Designing a minibinder against Ten1

The target is the CST complex subunit Ten1 from leotiomyceta.

Target sequence: MNEFSNNGPAPSRFVFLSELPSLPAATKVRFLGCVVGYDTLNGRLLLEHAYPKNKQPAPRASVDINLILETTPSSTLEKGRWLNIIGYIQNTHGHSRRLKARLACSTDPVVSVQAILLWDAGPLRLADYEATLQGQSQLRKQLELDCK

Starting binder sequence: SSAFEQYAEAVEKGDTKRALEVLLKLKDNPDAMKKFMKKVKKRKELLIALLNIEEQNPELSEYIDYYV

The predicted pose of the binder on its target:
């Protein structure tokens, strides 16, 4: 039972949206975000999760939902909805071509994610979610520091 | 009944405790887990329930995310 055992290092799974920029492209991630925009022309959601509270500007991710559009109810994409995302970190070549990147004043430096699954977070206890994930993140960081 | 049928029934009844019990037995049997996940992934409501259980039980992540 090792169909995927040779696919390289195990990526971080549960992360804060704010941690996405620190992850390599192709990392498989699961994170929570609130819909703050939806580009219907390109099939991209703009998600935000303002945690840590003192981080400015509030962390954002641009999420490509084109692969899952047929199975995604439009009501789950409404502004203000909290969504769970499973997907892969994309390089900066998503829908921003290199030539458009030279006009960088029109392009926000947000992390791009290719979504493979999206679902409404339901009755979300945001503070509990943040506390639990913060604890797991701190433990993982401590284990990494102790590993030599 | 099969592990899939037991899991599906538990999810339909809202019996999260029973659903978790089925998942915990499967992690010790990789072949059964593989067959189980193939069936669960075809039914979104069952997959979402499983991912929500994983959120409460993060030790399952390596098994679940590997197949998702």
């Amino acid at each position: 039972m090792n169909e995927f055992s040779n696919n390289g290092p195990a990526p971080s799974r549960f992360v804060f949206l704010s941690e996405l920029p620190s992850l390599p492209a192709a990392t498989k991630v699961r994170f929570l975000g609130c819909v703050v925009g939806y580009d219907t022309l390109n099939g991209r959601l703009l998600l935000e999760h303002a945690y840590p509270k003192n981080k400015q500007p509030a962390p954002r991710a641009s999420v490509d939902i084109n692969l899952i559009l047929e199975t995604t109810p439009s009501s789950t994409l409404e502004k203000g909805r909290w969504l769970n995302i499973i997907g892969y970190i994309q390089n900066t070549h998503g829908h921003s071509r290199r030539l458009k990147a030279r006009l960088a004043c029109s392009t926000d430096p947000v992390v791009s994610v290719q979504a493979i699954l999206l679902w409404d977070a339901g009755p979300l206890r945001l503070a509990d979610y943040e506390a639990t994930l913060q604890g797991q993140s701190q433990l993982r960081k401590q284990l990494e520091l102790d590993c030599k | 009944s099969s592990a899939f049928e037991q899991y599906a029934e538990a999810v339909e009844k809202g019996d999260t405790k029973r659903a978790l019990e089925v998942l915990l037995k499967l992690k010790d049997n990789p072949d059964a887990m593989k067959k189980f996940m193939k069936k669960v992934k075809k039914r979104k409501e069952l997959l979402i329930a499983l991912l929500n259980i994983e959120e409460q039980n993060p030790e399952l992540s390596e098994y679940i995310d590997y197949y998702v």

All structures and outcomes described here are computational predictions, not measurements.

1. The first trial is D28K/E55F. Binder Asp28, in helix 2, has no steady target contact, while Glu55, in helix 4, lies against target Phe14 and Tyr129 and forms a salt bridge with Arg30. Is the variant predicted to bind more strongly? Yes, far more strongly, and it becomes the incumbent, the design on which further substitutions are made. Phe55 rests against target Phe14, Tyr129 and Thr132, its backbone hydrogen-bonding to Gln136, and binder Glu54 now meets Phe14 too. An aromatic ring probably suits this partly aromatic patch. Binder Lys28 makes no steady contact, although the pairing leaves its contribution open.

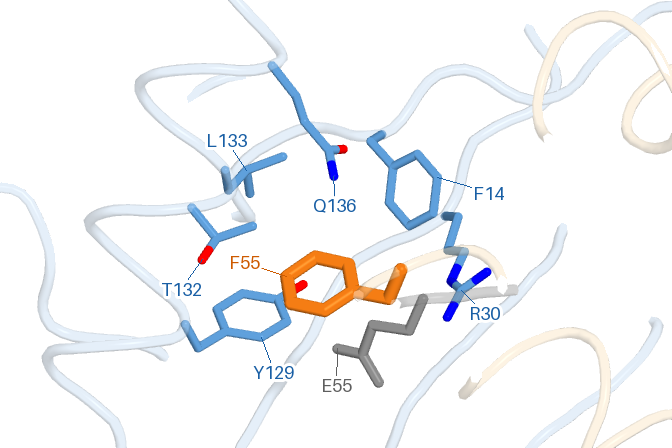
E55F, with the old side chain in gray, the new one in orange, and target residues including Phe14, Arg30, Tyr129 and Thr132 in blue. Each close-up shows one of several predicted models, with close polar atoms joined by dashes; the discussion ignores those that don't recur across predictions.

2. K28D/F55M restores the binder's Asp28 and puts methionine in place of the ring touching target Phe14, Tyr129 and Thr132. What is the net effect on binding? A large predicted loss, with no reliable placement on the target. A flexible hydrophobic chain may be a poor replacement for a flat ring, though position 28 changes as well.

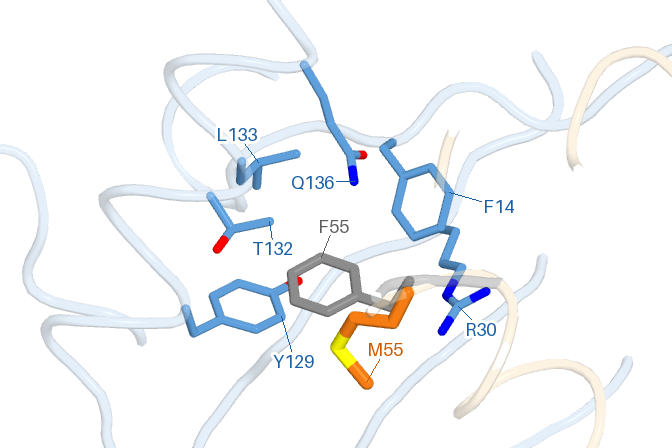
F55M laid onto the earlier design's pose, near target Phe14, Tyr129 and Thr132.

3. Binder Glu54 touches target Phe14 and pairs with the charge of Arg30. Does E54T compromise binding? Yes, predicted binding is weaker. Thr54 holds no steady contact, probably because it is shorter and lacks the negative charge that complements arginine.

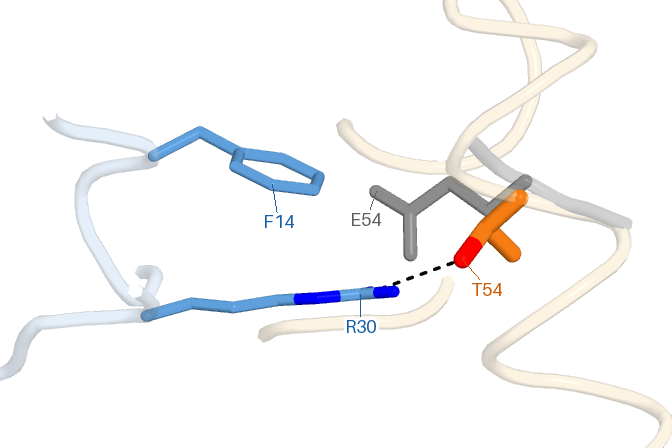
E54T beside target Phe14 and Arg30.

4. Binder Leu51, in helix 4, nestles against target Ile86 and Trp119, and its backbone hydrogen-bonds to Arg30. Does L51Y make this a weaker binder? Yes, it is predicted to be far weaker, and no dependable binding pose emerges. Tyrosine may be too bulky for the space leucine occupies.

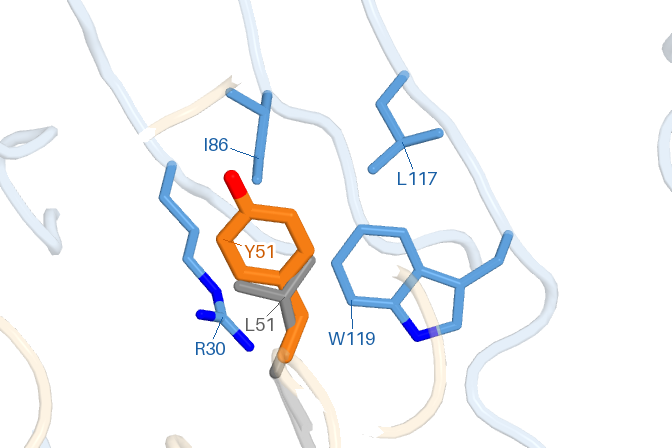
L51Y among target Arg30, Ile86, Leu117 and Trp119.

5. L51K replaces the same binder leucine, beside target Ile86 and Trp119, with lysine. Does it bring about stronger binding than the incumbent's? No, modelled binding weakens greatly, and the binder's placement is uncertain. The likely cost is putting a charge against a hydrophobic surface, close to the target's positive Arg30.

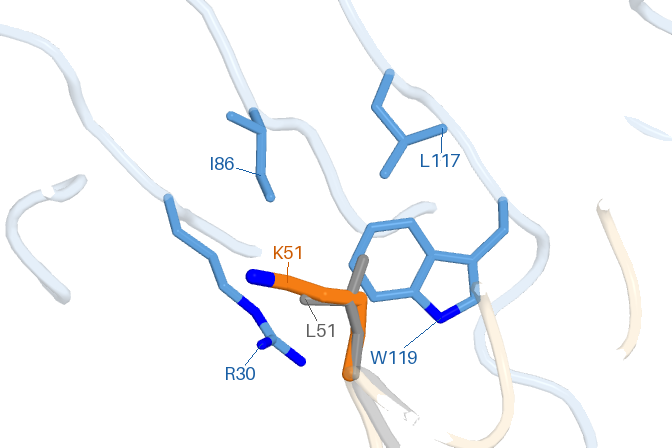
L51K with target Arg30, Ile86, Leu117 and Trp119.

6. L51W/E62Y changes that leucine together with binder Glu62, a helix 5 residue that only grazes target Phe4. How does this alter recognition of the target? Predicted recognition worsens sharply, leaving no convincing pose. Tryptophan could crowd target Ile86 and Trp119, but Tyr62 may share the responsibility.

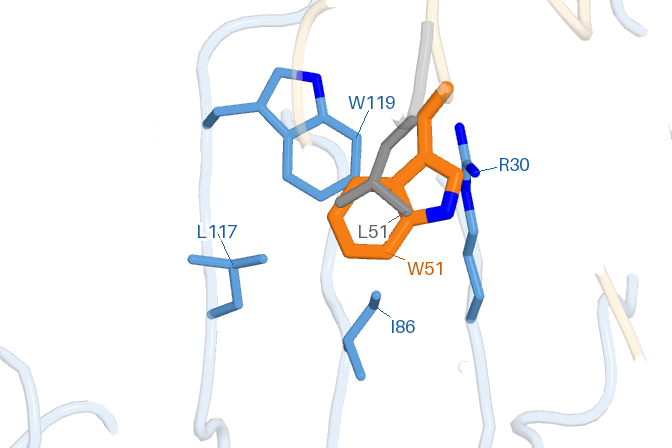
L51W near target Arg30, Ile86, Leu117 and Trp119.

7. E62F changes only the binder glutamate that brushes target Phe4. Is this variant predicted to bind more strongly? No, it appears to bind more weakly. Phe62 finds no steady partner, and binder Glu54 loses its contact with target Phe14. Having an aromatic residue nearby on the target is apparently not enough to make two rings pack together.

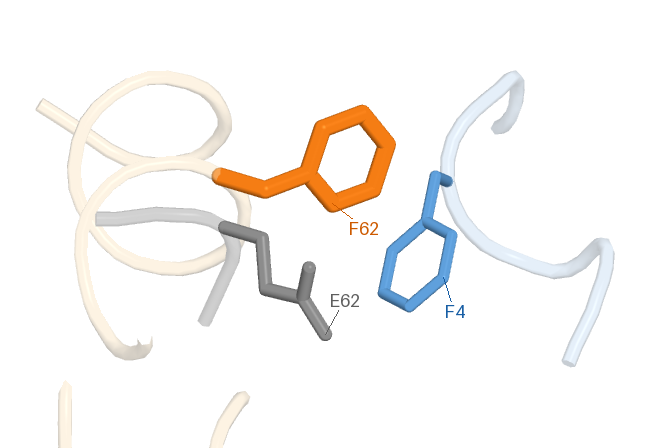
E62F and target Phe4.

8. In N52I/E62Y, the binder gives up Asn52, which hydrogen-bonds from helix 4 to target Trp119, and Glu62, at the edge of target Phe4. What is the net effect on binding? A large computed loss, without a trustworthy pose. Isoleucine's side chain cannot make the hydrogen bond, a plausible cause, but neither substitution is tested alone.

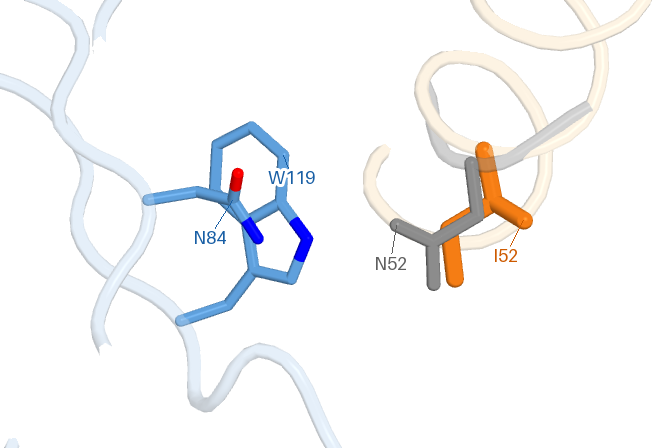
N52I beside target Asn84 and Trp119.

9. Binder Tyr66, in helix 5, leans on target Phe4 and Pro11. Does Y66P compromise binding? It does not; predicted binding strengthens, and the variant becomes the incumbent. Pro66 only skims target Pro9, so the contacts do not explain the gain. Proline restricts the backbone and might favorably reshape the end of the chain.

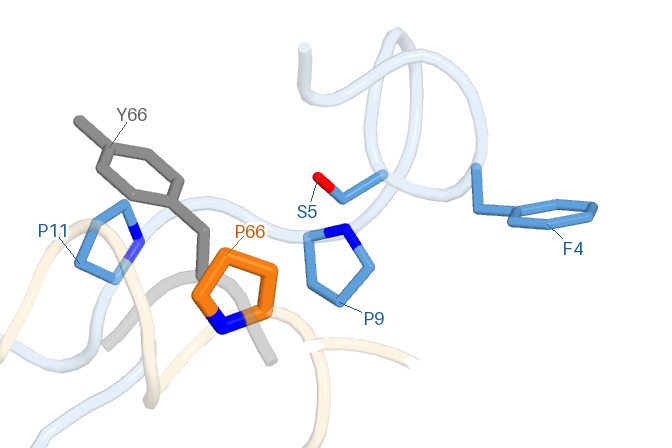
Y66P with target Phe4, Ser5, Pro9 and Pro11.

10. A19I/I48T alters binder Ala19, in helix 2 and without steady target contact, and Ile48, which sits in helix 4 against target Trp119. Does it make a weaker binder? No, a stronger one is predicted, and both substitutions are carried forward. Thr48 still meets Trp119, and Ile19 stays off the target. Binder Lys44 gains a hydrogen bond to the backbone of target Leu118, while binder Pro58 and Asp65 lose contacts with target Gln136 and Lys28, respectively. A smaller residue at 48 may let the helix settle differently, but either substitution could be responsible.

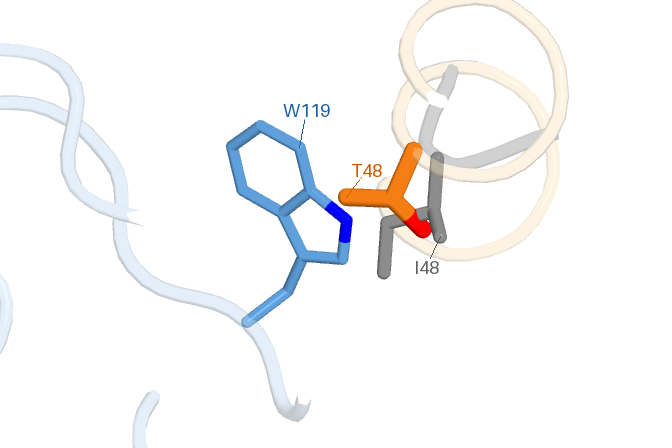
I48T against target Trp119.

11. K41R/S61N changes binder Lys41, in helix 3 with no steady target partner, and Ser61, in helix 5 and lightly touching target Phe14. Does it bring about stronger binding? No, predicted binding is far weaker. Neither new residue engages the target steadily, and binder Pro58 regains contact with target Gln136. These small changes leave the size of the loss unexplained.

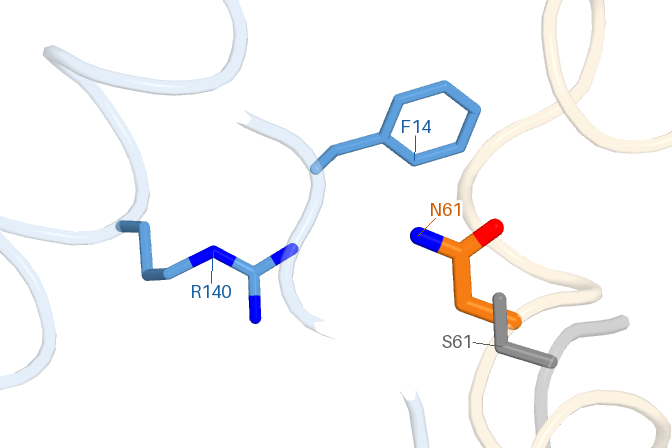
S61N near target Phe14 and Arg140.

12. V22I/E54T replaces binder Val22, a helix 2 residue without steady target contact, and Glu54, the partner of target Arg30 and Phe14. How does recognition change? It is predicted to worsen greatly. Thr54 hydrogen-bonds to Arg30, and binder Asp65 and Pro66 gain contacts with target Ser12 and Pro11, respectively. These seem not to compensate for the missing salt bridge and Phe14 contact, though Ile22 may also matter.

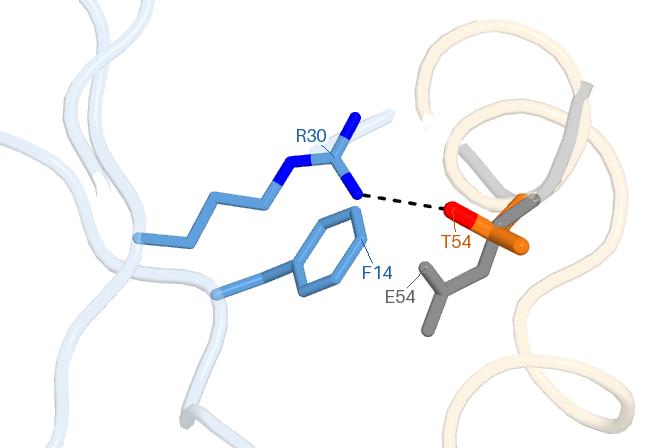
E54T with target Phe14 and Arg30.

13. K41R now comes alone, at a binder position with no steady hold on the target. Is the variant predicted to bind more strongly? No, it appears comparable, and the incumbent stays. Arg41 keeps the positive charge and likewise makes no steady contact. This points to S61N, alone or in combination, as the source of the loss in trial 11.

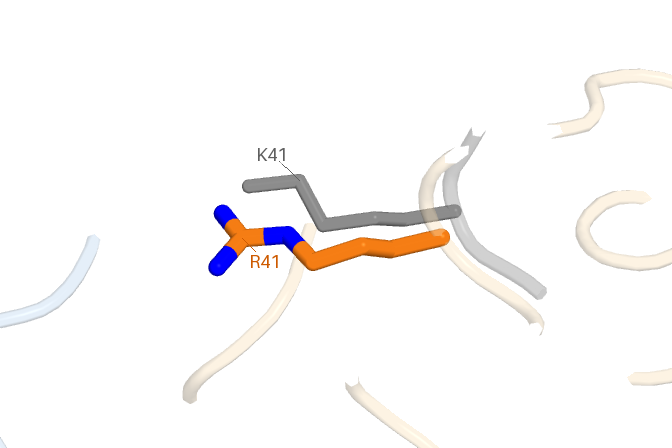
K41R, with no target residue close enough to draw.

14. K38E/S61N reverses the charge of binder Lys38, in helix 3 without steady target contact, and again replaces the serine that grazes target Phe14. What is the net effect on binding? A large predicted loss. Asn61 only brushes target Pro11 and Phe14. Binder Asp65 gains hydrogen bonds to target Ser12 and binder Pro58 meets target Gln136, but binder Val68 loses its backbone hydrogen bond to target Lys28. A second loss involving Asn61 suggests that the smaller serine fits better, although Glu38 is not tested separately.

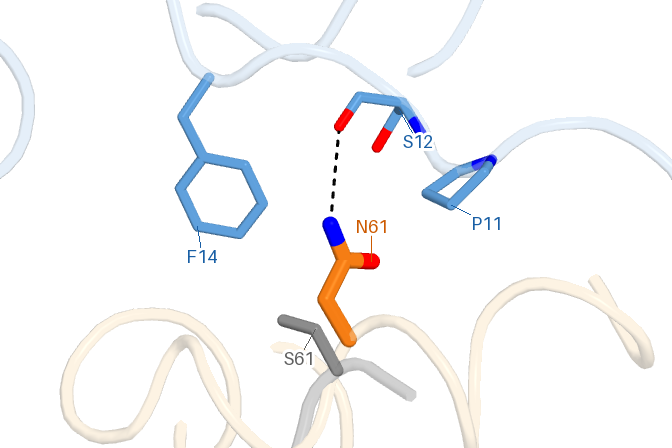
S61N beside target Pro11, Ser12 and Phe14.

15. F4Y/E54T changes the binder's own Phe4, in helix 1 with no steady target contact, and the glutamate that meets target Arg30 and Phe14. Does it compromise binding? Yes, severely, according to the prediction. Tyr4 stays off the target, and Thr54 hydrogen-bonds to Arg30. Some contacts appear elsewhere, but binder Phe55, Asp65 and Val68 lose contacts with target Leu133, Pro11 and Lys28, respectively. Every Thr54 variant so far fares worse, which supports a role for the salt bridge.

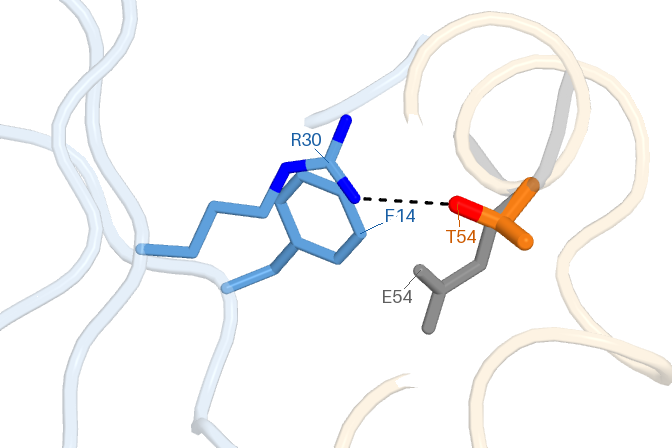
E54T near target Phe14 and Arg30.

16. K44Y/L51E replaces binder Lys44, which hydrogen-bonds from helix 4 to the backbone of target Thr71 and Leu118, and Leu51, which lies on target Ile86 and Trp119. Does it make a weaker binder? Yes, a far weaker one is predicted, with no reliable pose. Glutamate would be costly to bury on this hydrophobic patch, and tyrosine may not reproduce lysine's hydrogen bonds, but the two effects cannot be separated.

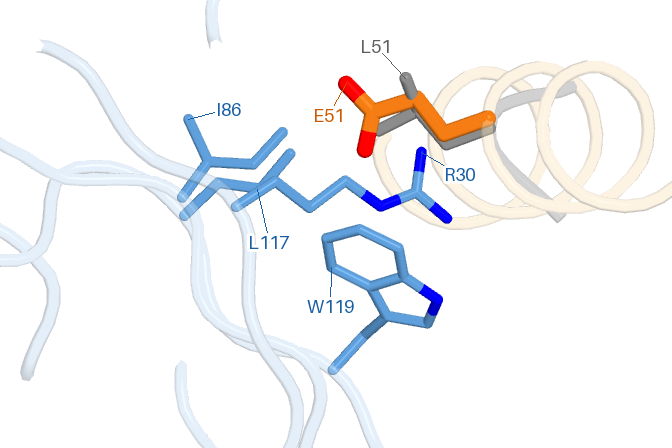
L51E laid onto the earlier design's pose, among target Arg30, Ile86, Leu117 and Trp119.

17. Binder Leu20, in helix 2, has no steady contact with the target. Does L20A bring about stronger binding? No, predicted binding roughly matches that of the incumbent, which is retained. Ala20 also stays off the target, so the interface is probably insensitive to this trimming.

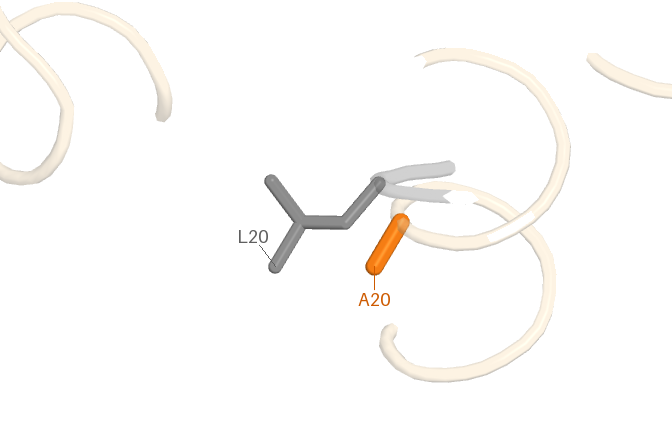
L20A, with no target residue near enough to be shown.

18. E12K/T48I changes binder Glu12, in helix 1 without a steady target partner, and returns Thr48, against target Trp119, to isoleucine. How does this alter recognition? Modelled recognition worsens. Ile48 still touches Trp119, Lys12 makes no steady contact, and binder Pro58 again meets target Gln136. Together with trial 10, this suggests a preference for threonine, though both comparisons include a second substitution.

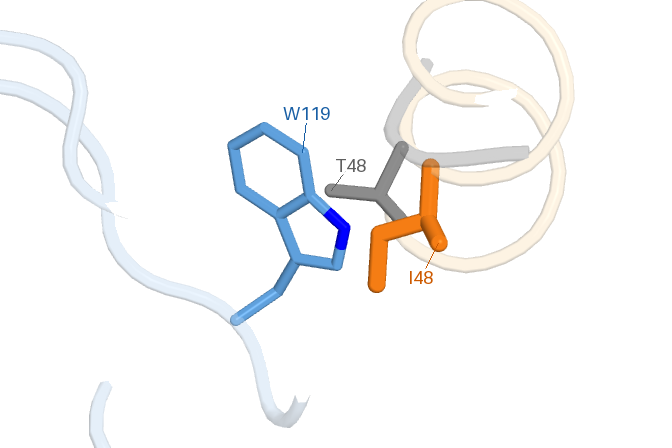
T48I against target Trp119.

19. Binder Leu47, in helix 4, makes only glancing contact with target Leu117. Is the L47V variant predicted to bind more strongly? No, it appears to bind far more weakly. Val47 touches Leu117 just as lightly, so the contacts offer no explanation. Valine is shorter and less favorable in helices, and might disturb the helix that carries most of the interface.

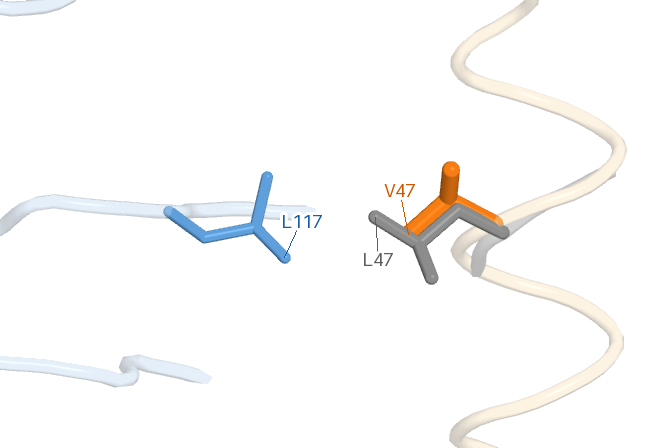
L47V beside target Leu117.

The best design is the incumbent from trial 10, carrying A19I/D28K/I48T/E55F/Y66P. It is predicted to bind far more strongly than the starting design, and its interface is modelled with confidence.

Final binder sequence: SSAFEQYAEAVEKGDTKRILEVLLKLKKNPDAMKKFMKKVKKRKELLTALLNIEFQNPELSEYIDPYV

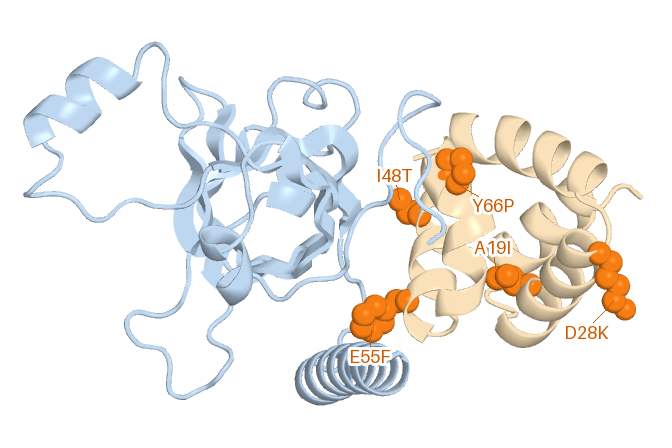
The whole final complex, with the target pale blue, the binder pale orange and the side chains that differ from the start as orange spheres.

Against this face of Ten1, the predictions favor a binder anchored by helix 4. They favor an aromatic ring at binder position 55, where phenylalanine meets target Phe14, Tyr129, Thr132 and Leu133, and glutamate at 54 to pair with target Arg30. Position 51 suits a medium-sized aliphatic side chain, leucine, against target Ile86 and Trp119. That tryptophan also takes a hydrogen bond from binder Asn52 and contact from Thr48, while binder Lys44 reaches the target backbone at Thr71 and Leu118. Support for the choices at 44, 48, 52 and 55 comes only from paired substitutions.

At the edges, the predictions favor leucine at binder position 47, proline at 66 and probably serine at 61. The binder's tail adds contacts, with Asp65 against target Pro11 and Val68 meeting target Lys28 and Ile86. The changes to avoid, by the same predictions, are charged or large aromatic residues at 51, threonine at 54, valine at 47 and phenylalanine at 62, and probably methionine at 55, isoleucine at 52 and asparagine at 61.